Binder design against an NlpC/P60 domain-containing protein

A tyrosine, the second of an adjacent pair, is the most distinctive residue of a site formed by loops on this NlpC/P60 domain-containing protein from Candidatus Woykebacteria. The starting design is a helical minibinder of 93 residues. All structures and effects described here come from computed models and their interface scores, with no experimental measurement.

Target sequence: MNRQEKTRKVVETAKKYLEVPYKRNAKFYEAPHFFNCSTFTRFVYEKIGKDLPKKAITQSMQGRKVKAKNIKIGDLVFIRGNRGYYNSQFPDGIGHVGIYVGENKIISARGRYKKVTEEKLKNYLKKEQFRVIKRFL

Starting binder sequence: SLGDENLTDEQIEAAAKRLLAALDVIEKDAGEEVGKVIRRIKKKVRKSKPSEVKKLRKYLEEKVEEANDIIEDSDGKDPAAIALAKLLARTLA

In silico complex, binder last:
């Protein structure tokens, strides 16, 4: 599977599972019946042969860092969220991750909406929320 | 913060004192598990000399990971674990 095919598969998979219920402590084996933000990204990337780490904060430490102006379809966008996990690199915390699917849109499993949902990219890029963009493709 | 390379001994001691005071605040409302972690951290901080700050930073990084595990195990419902993780992460930033 080449990069273009992987990119298409990421978007297709993310969109296919819109509306699937959110579960905060979802285990990966509960996919695709339930997701949290990081099991959703893991599930989508598993379909193209990429094994992502368990937690959003650990996912944020892998991949290539990308500037917001250079964002591409498939990139993971990490934000503060309401709560999360912490380390010295992200002392203000990372609590959420979503997948950029183009057209200024993010798909993620979102506790606020209780489901896999689509949001505007600009909401993820707000200064108080934004942490990092990472590329795995 | 204890993350800076060029801290004087006085700055390290001041940061350690601030850390100990903040840990005392969190401990007041902590459950048994978080309380035990806090007491271990306080003991390590008190016995650490400024010349040992690099070892102390590494120890505190391990305790952030321990606090994150407690956050996960409690389903995000342990405010003391969250406060501890945030405090340690900011101290190390």
């Amino acid at each position: 599977m080449n990069r273009q095919e992987k990119t298409r598969k990421v978007v297709e998979t993310a969109k296919k599972y819109l509306e699937v219920p959110y579960k905060r402590n979802a285990k990966f084996y509960e996919a695709p019946h339930f997701f949290n933000c990081s099991t959703f990204t893991r599930f989508v990337y598993e379909k193209i042969g990429k094994d992502l780490p368990k937690k959003a904060i650990t996912q944020s430490m892998q991949g290539r860092k990308v500037k917001a102006k250079n964002i591409k379809i498939g990139d993971l966008v990490f934000i503060r969220g309401n709560r999360g996990y912490y380390n010295s690199q992200f002392p203000d915390g990372i609590g959420h991750v979503g997948i950029y699917v183009g057209e200024n849109k993010i798909i993620s499993a979102r506790g606020r909406y209780k489901k896999v949902t689509e949001e505007k990219l600009k909401n993820y890029l707000k200064k108080e929320q934004f942490r990092v963009i990472k590329r795995f493709l | 913060s204890l993350g800076d390379e060029n801290l004087t001994d006085e700055q390290i001691e001041a940061a350690a004192k601030r850390l100990l005071a903040a840990l005392d605040v969190i401990e007041k409302d902590a459950g048994e598990e978080v309380g035990k972690v806090i007491r271990r951290i306080k003991k390590k901080v008190r016995k650490s000399k400024p010349s040992e700050v690099k070892k102390l930073r590494k120890y505190l990084e391990e305790k952030v990971e321990e606090a994150n595990d407690i956050i996960e195990d409690s389903d995000g419902k342990d405010p003391a674990a969250i406060a501890l993780a945030k405090l340690l992460a900011r101290t190390l930033a």

At the outset, the target's Tyr86 lies against the binder's Ile71 in helix 3 and Ala85, Lys86 and Ala89 in helix 4. Binder Asn68 hydrogen-bonds to its backbone, while Asp69 and Glu72 meet the target's lysines.

The first variant, A93M, leaves predicted binding about the same. The binder's terminal alanine only grazes target Ser88 and Pro91. Methionine rests against Pro91, but binder Ala89 loses contact with target Tyr86, which may offset any gain.

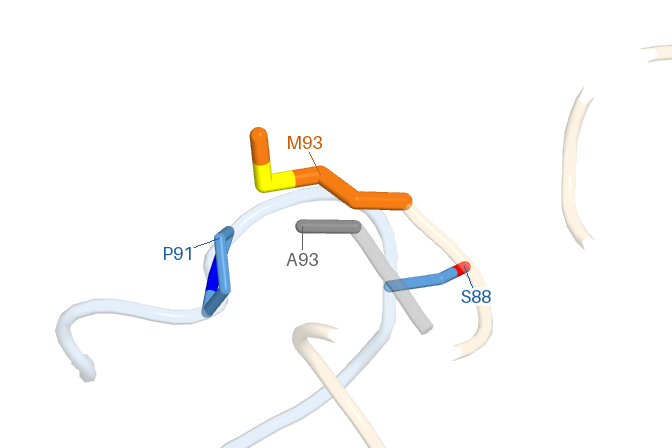
A93M beside target Ser88 and Pro91, with the old side chain gray, the new one orange and target residues blue. Here and below, any dashes link polar atoms that lie close in one sampled model; the discussion ignores those that don't recur across predictions.

With L92H, predicted affinity is lower. The leucine in helix 4 just brushes target Ser88, and the histidine variant has no reliable pose, so contacts cannot explain the decline.

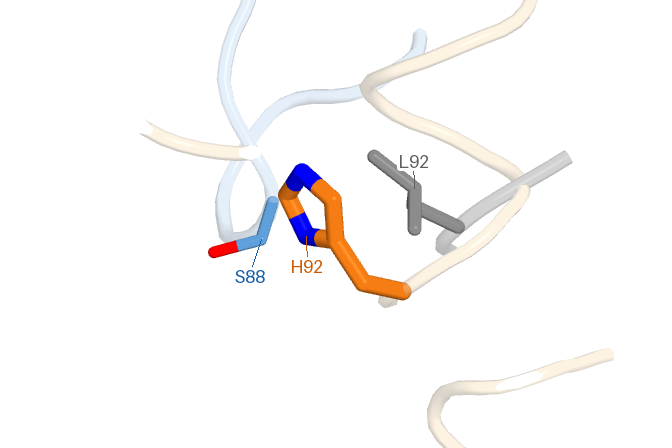
L92H beside target Ser88.

A85E is expected to be a weaker binder. Binder Ala85 sits against target Tyr86, and glutamate leaves the binding position uncertain. A longer, charged side chain probably fits poorly so close to the ring.

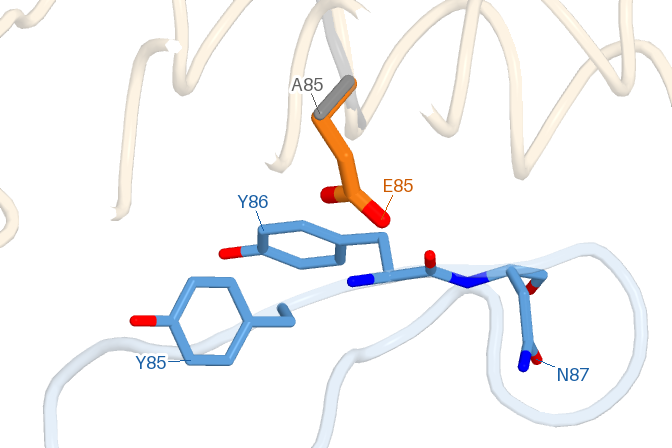
A85E laid onto the earlier design's pose, with target Tyr85, Tyr86 and Asn87.

Predicted binding is weaker with A89R. This helix 4 alanine nestles among target Tyr86, Asn87 and Pro91. Arginine yields no dependable complex, plausibly for lack of room.

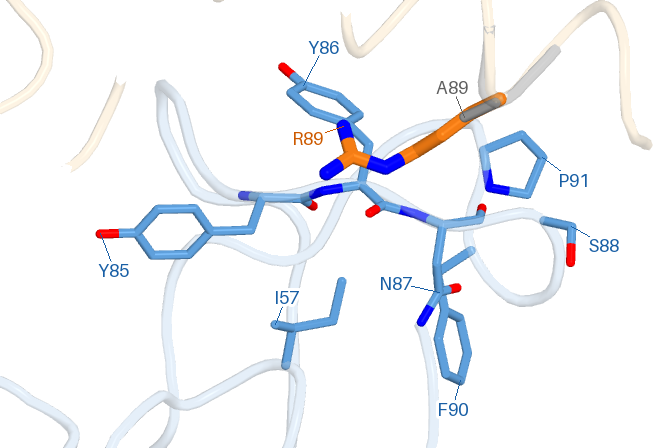
A89R laid onto the earlier design's pose, with target residues including Tyr86, Asn87 and Pro91.

A89K is inferior by the score. Lysine is slimmer than arginine but still long and charged, and alanine's close fit again gives way to an uncertain pose.

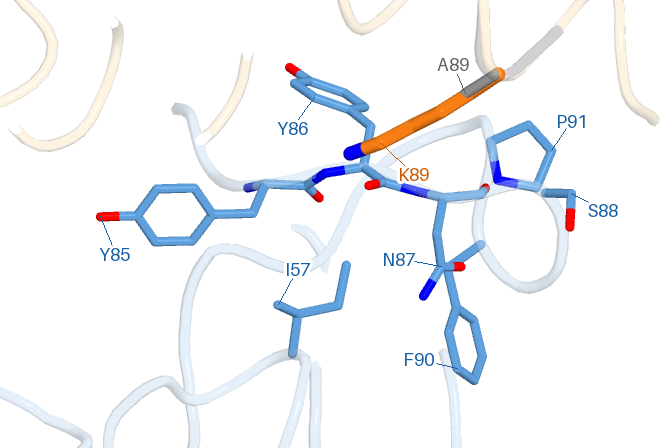
A89K laid onto the earlier design's pose, with target residues including Tyr86, Asn87 and Pro91.

A89Y lowers predicted affinity and also leaves the placement unresolved. Since tyrosine is uncharged, size is the simplest explanation for all three results here.

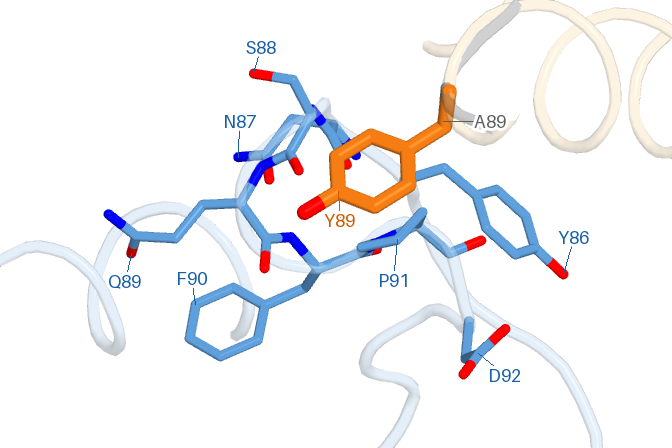
A89Y laid onto the earlier design's pose, with target residues including Tyr86, Asn87 and Pro91.

The variant combining I82W, K86I, A89S and R90I is expected to bind more weakly. All four changes fall in helix 4, where Ile82 skims target Tyr86, Lys86 and Ala89 lie against it, and Arg90 forms a salt bridge with target Asp92. Isoleucine cannot make that bridge, but no trustworthy pose emerges and no single change can be blamed.

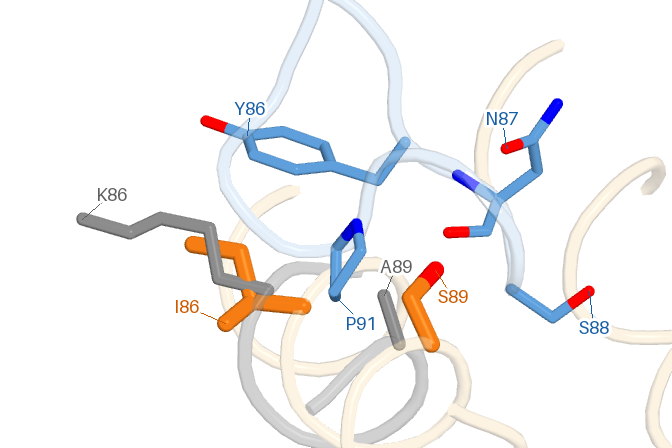
A89S and K86I with target Tyr86, Asn87, Ser88 and Pro91.

A93I scores about level with the starting design. Like methionine, isoleucine reaches target Pro91, and binder Val64 now meets target Asn87. Extra hydrophobic contact at the chain's end seems to matter little.

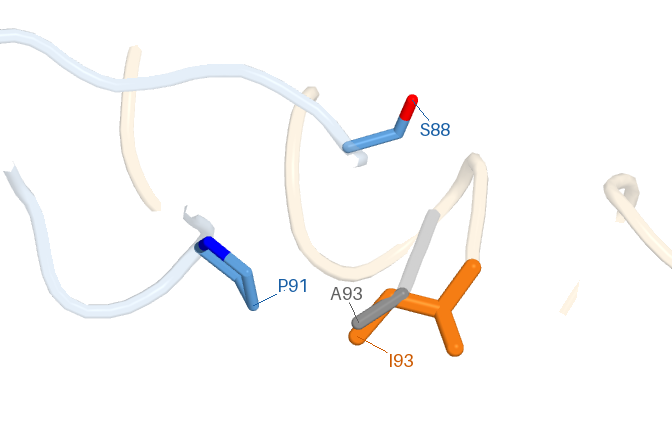
A93I beside target Ser88 and Pro91.

Together, A22G, E32P, D75G and K86A give weaker predicted binding. Glycine removes binder Asp75's hydrogen bond to target Asn25, and alanine shortens a side chain lying against target Tyr86. The other two positions have no lasting target contact, though glycine and proline could destabilize helices 1 and 2. The pose is uncertain, and these causes cannot be separated.

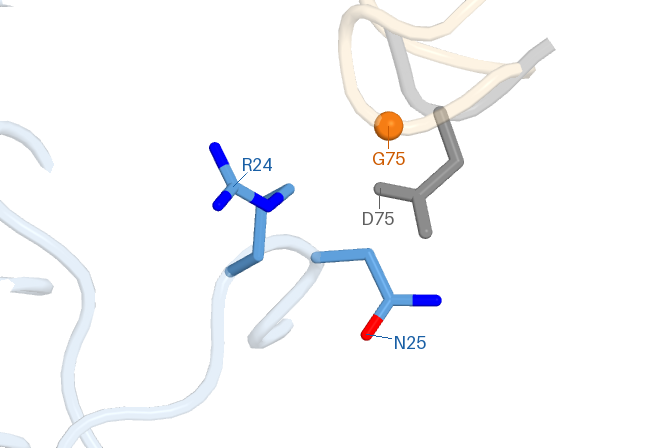
D75G with target Arg24 and Asn25.

Predicted affinity is essentially unchanged by I71L. Both side chains lie against target Tyr85 and Tyr86, so this helix 3 position appears to accept either hydrophobic shape. Binder Arg90 also gains contact with target Pro91, without evident benefit.

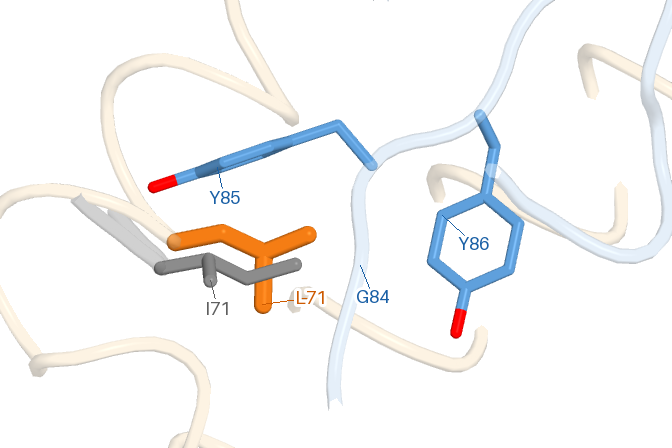
I71L with target Gly84, Tyr85 and Tyr86.

E61Y is expected to be a weaker binder. The glutamate in helix 3 makes only glancing contact with target Ser88, and tyrosine gives no reliable placement, leaving the cause unclear. None of these changes is carried forward.

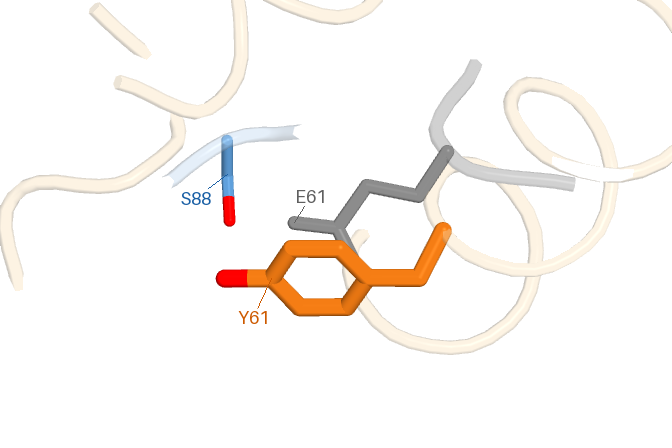
E61Y beside target Ser88.

R90H is superior by the score and becomes the best design so far. Arginine's salt bridge to target Asp92 is replaced by a hydrogen bond, and the histidine ring also rests against target Pro91. Serving both neighbors with one compact side chain may be the advantage.

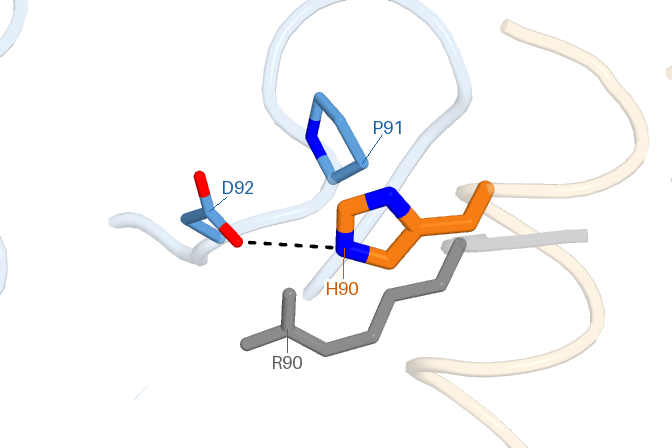
R90H with target Pro91 and Asp92.

Predicted binding weakens when that design takes H90F. Phenylalanine keeps the contact with target Pro91 but cannot hydrogen-bond to Asp92. This suggests that histidine's polar atoms matter along with its ring, and His90 stays.

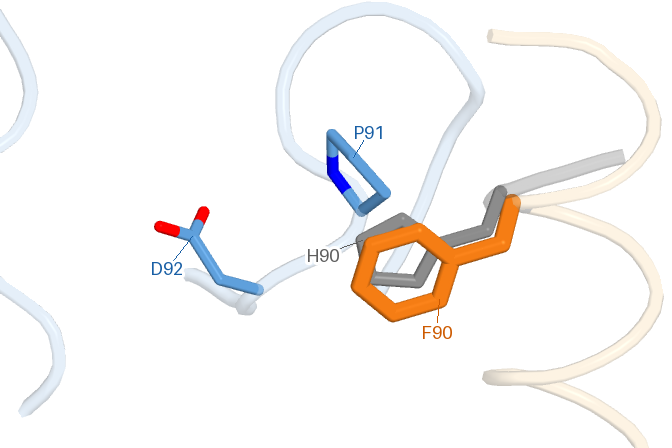
H90F with target Pro91 and Asp92.

L92N makes predicted affinity far higher, and the change is kept alongside His90. Asparagine, like leucine, hardly touches target Ser88, and the gains appear elsewhere. Binder Glu61 hydrogen-bonds to the backbone of Ser88, Val64 meets target Tyr86, and the backbone of Gly76 hydrogen-bonds to target Arg83. The binder may be seated differently, though the local contacts do not show why. Polarity alone is an unlikely reason, since histidine here scored worse in the starting design.

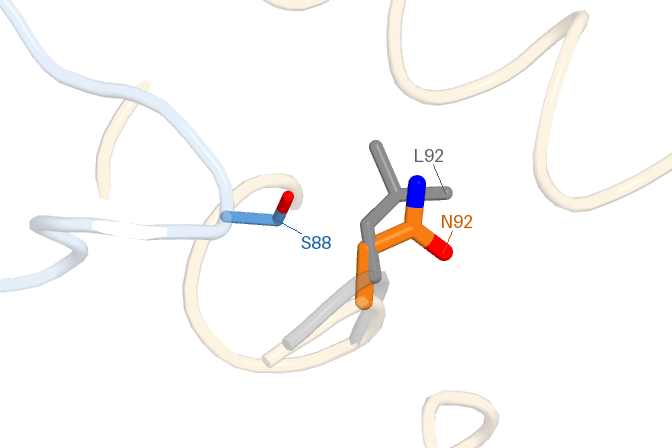
L92N beside target Ser88.

The variant with Y59F, E72M, G76W and H90R is expected to be a stronger binder, and all four changes are carried forward. Tryptophan in the loop after helix 3 gives up glycine's backbone bond to target Arg83, instead lying against Arg83 and Tyr85 and hydrogen-bonding to the backbone of Gly84. Met72 drops glutamate's salt bridges to target Lys54 and Lys55 but packs against both lysines and Tyr85, plausibly using the lysines' hydrocarbon stems.

In the same variant, Arg90 restores the salt bridge to target Asp92 at the cost of histidine's hydrogen bonds and Pro91 contact. Position 59 has no consistent target contact before or after. Binder Val64 shifts from target Tyr86 to Asn87, and Ile82 loses contact with Tyr86. This comparison alone cannot assign the gain to any one change.

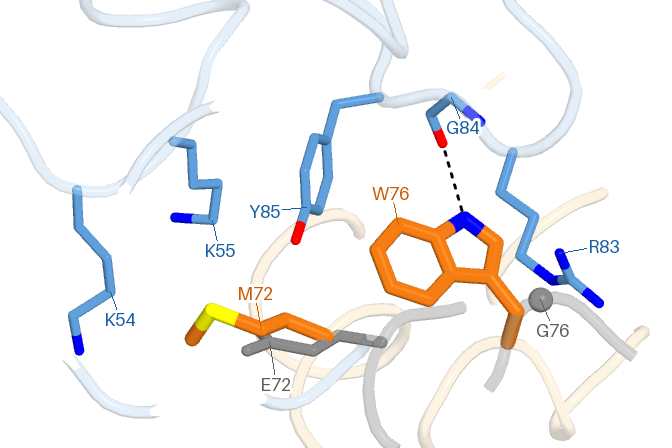
E72M and G76W with target Lys54, Lys55, Arg83, Gly84 and Tyr85.

With N68H, predicted binding is far weaker than in the best design so far. Histidine keeps asparagine's contact with target Tyr85 and its hydrogen bond to the Tyr86 backbone, and adds packing against Tyr86. Binder Asp75 gains a salt bridge to target Arg83, and Ile82 returns to Tyr86. However, binder Glu61 loses its hydrogen bonds to target Ser88, and Val64 leaves Asn87. The larger ring probably displaces that stretch of helix 3, so Asn68 stays.

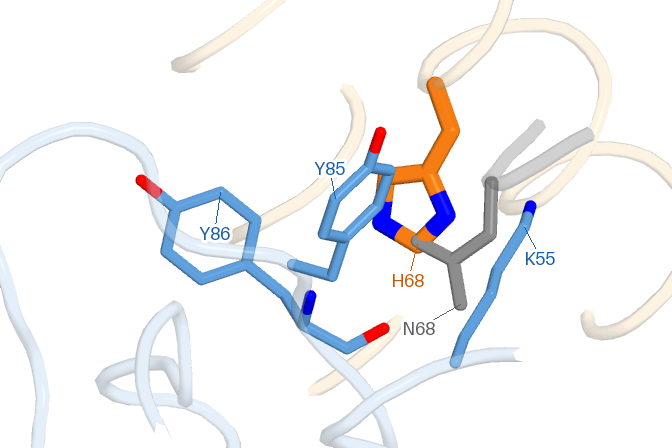
N68H with target Lys55, Tyr85 and Tyr86.

Reverting the loop with W76G gives a variant that is inferior by the score. Glycine only grazes target Arg83, losing tryptophan's packing against Arg83 and Tyr85 and its hydrogen bond to Gly84. A new bond from the backbone of binder Asp75 to Arg83 apparently does not compensate. This isolates Trp76 as a contributor, likely because its broad ring offers both surface and a hydrogen bond donor.

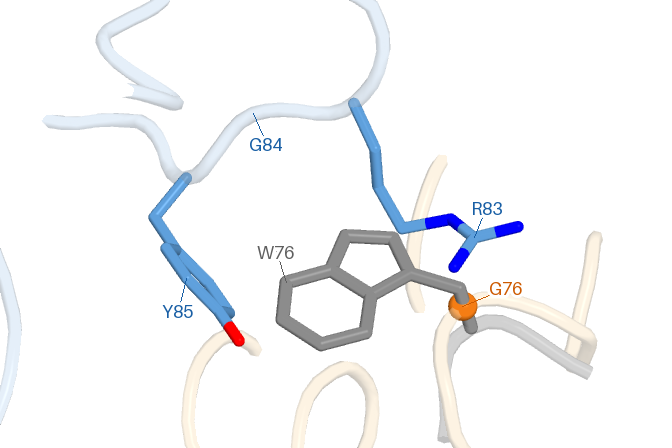
W76G with target Arg83, Gly84 and Tyr85.

The best design overall carries Y59F, E72M, G76W and L92N, with position 90 back at its original arginine. Its interface is modelled with confidence, and it is expected to be a far stronger binder than the start.

Final binder sequence: SLGDENLTDEQIEAAAKRLLAALDVIEKDAGEEVGKVIRRIKKKVRKSKPSEVKKLRKFLEEKVEEANDIIMDSDWKDPAAIALAKLLARTNA

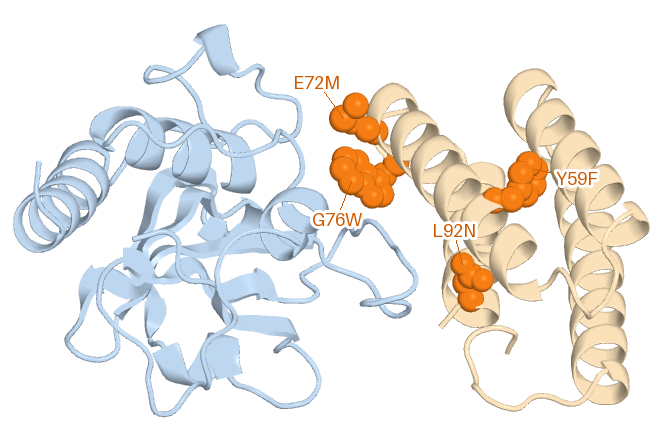
The final complex, with the target pale blue, the binder pale orange and side chains that differ from the start as orange spheres.

The predictions favor a binder that fits closely around the target's Tyr85 and Tyr86. That means small alanines at binder positions 85 and 89, isoleucine or leucine at 71, asparagine at 68 to bond with the target backbone, and tryptophan at 76 against target Arg83 and Tyr85. Asparagine is strongly favored at binder position 92, apparently indirectly, and the higher-scoring models hold binder Glu61 against target Ser88. Position 90 does best with a partner for target Asp92: histidine wins the direct comparison, while arginine serves in the final design. That design also sets Asp69 and Met72 against the target's lysines, Asp75 against Arg24 and Lys86 against Tyr86, though none is tested alone.

The predictions disfavor bulky side chains at binder position 89, glutamate at 85, histidine at 68 or 92, tyrosine at 61, phenylalanine at 90 and glycine at 76. Larger hydrophobic residues at 93 offer no clear gain, and added contacts appear to help only when the rest of the interface stays well seated.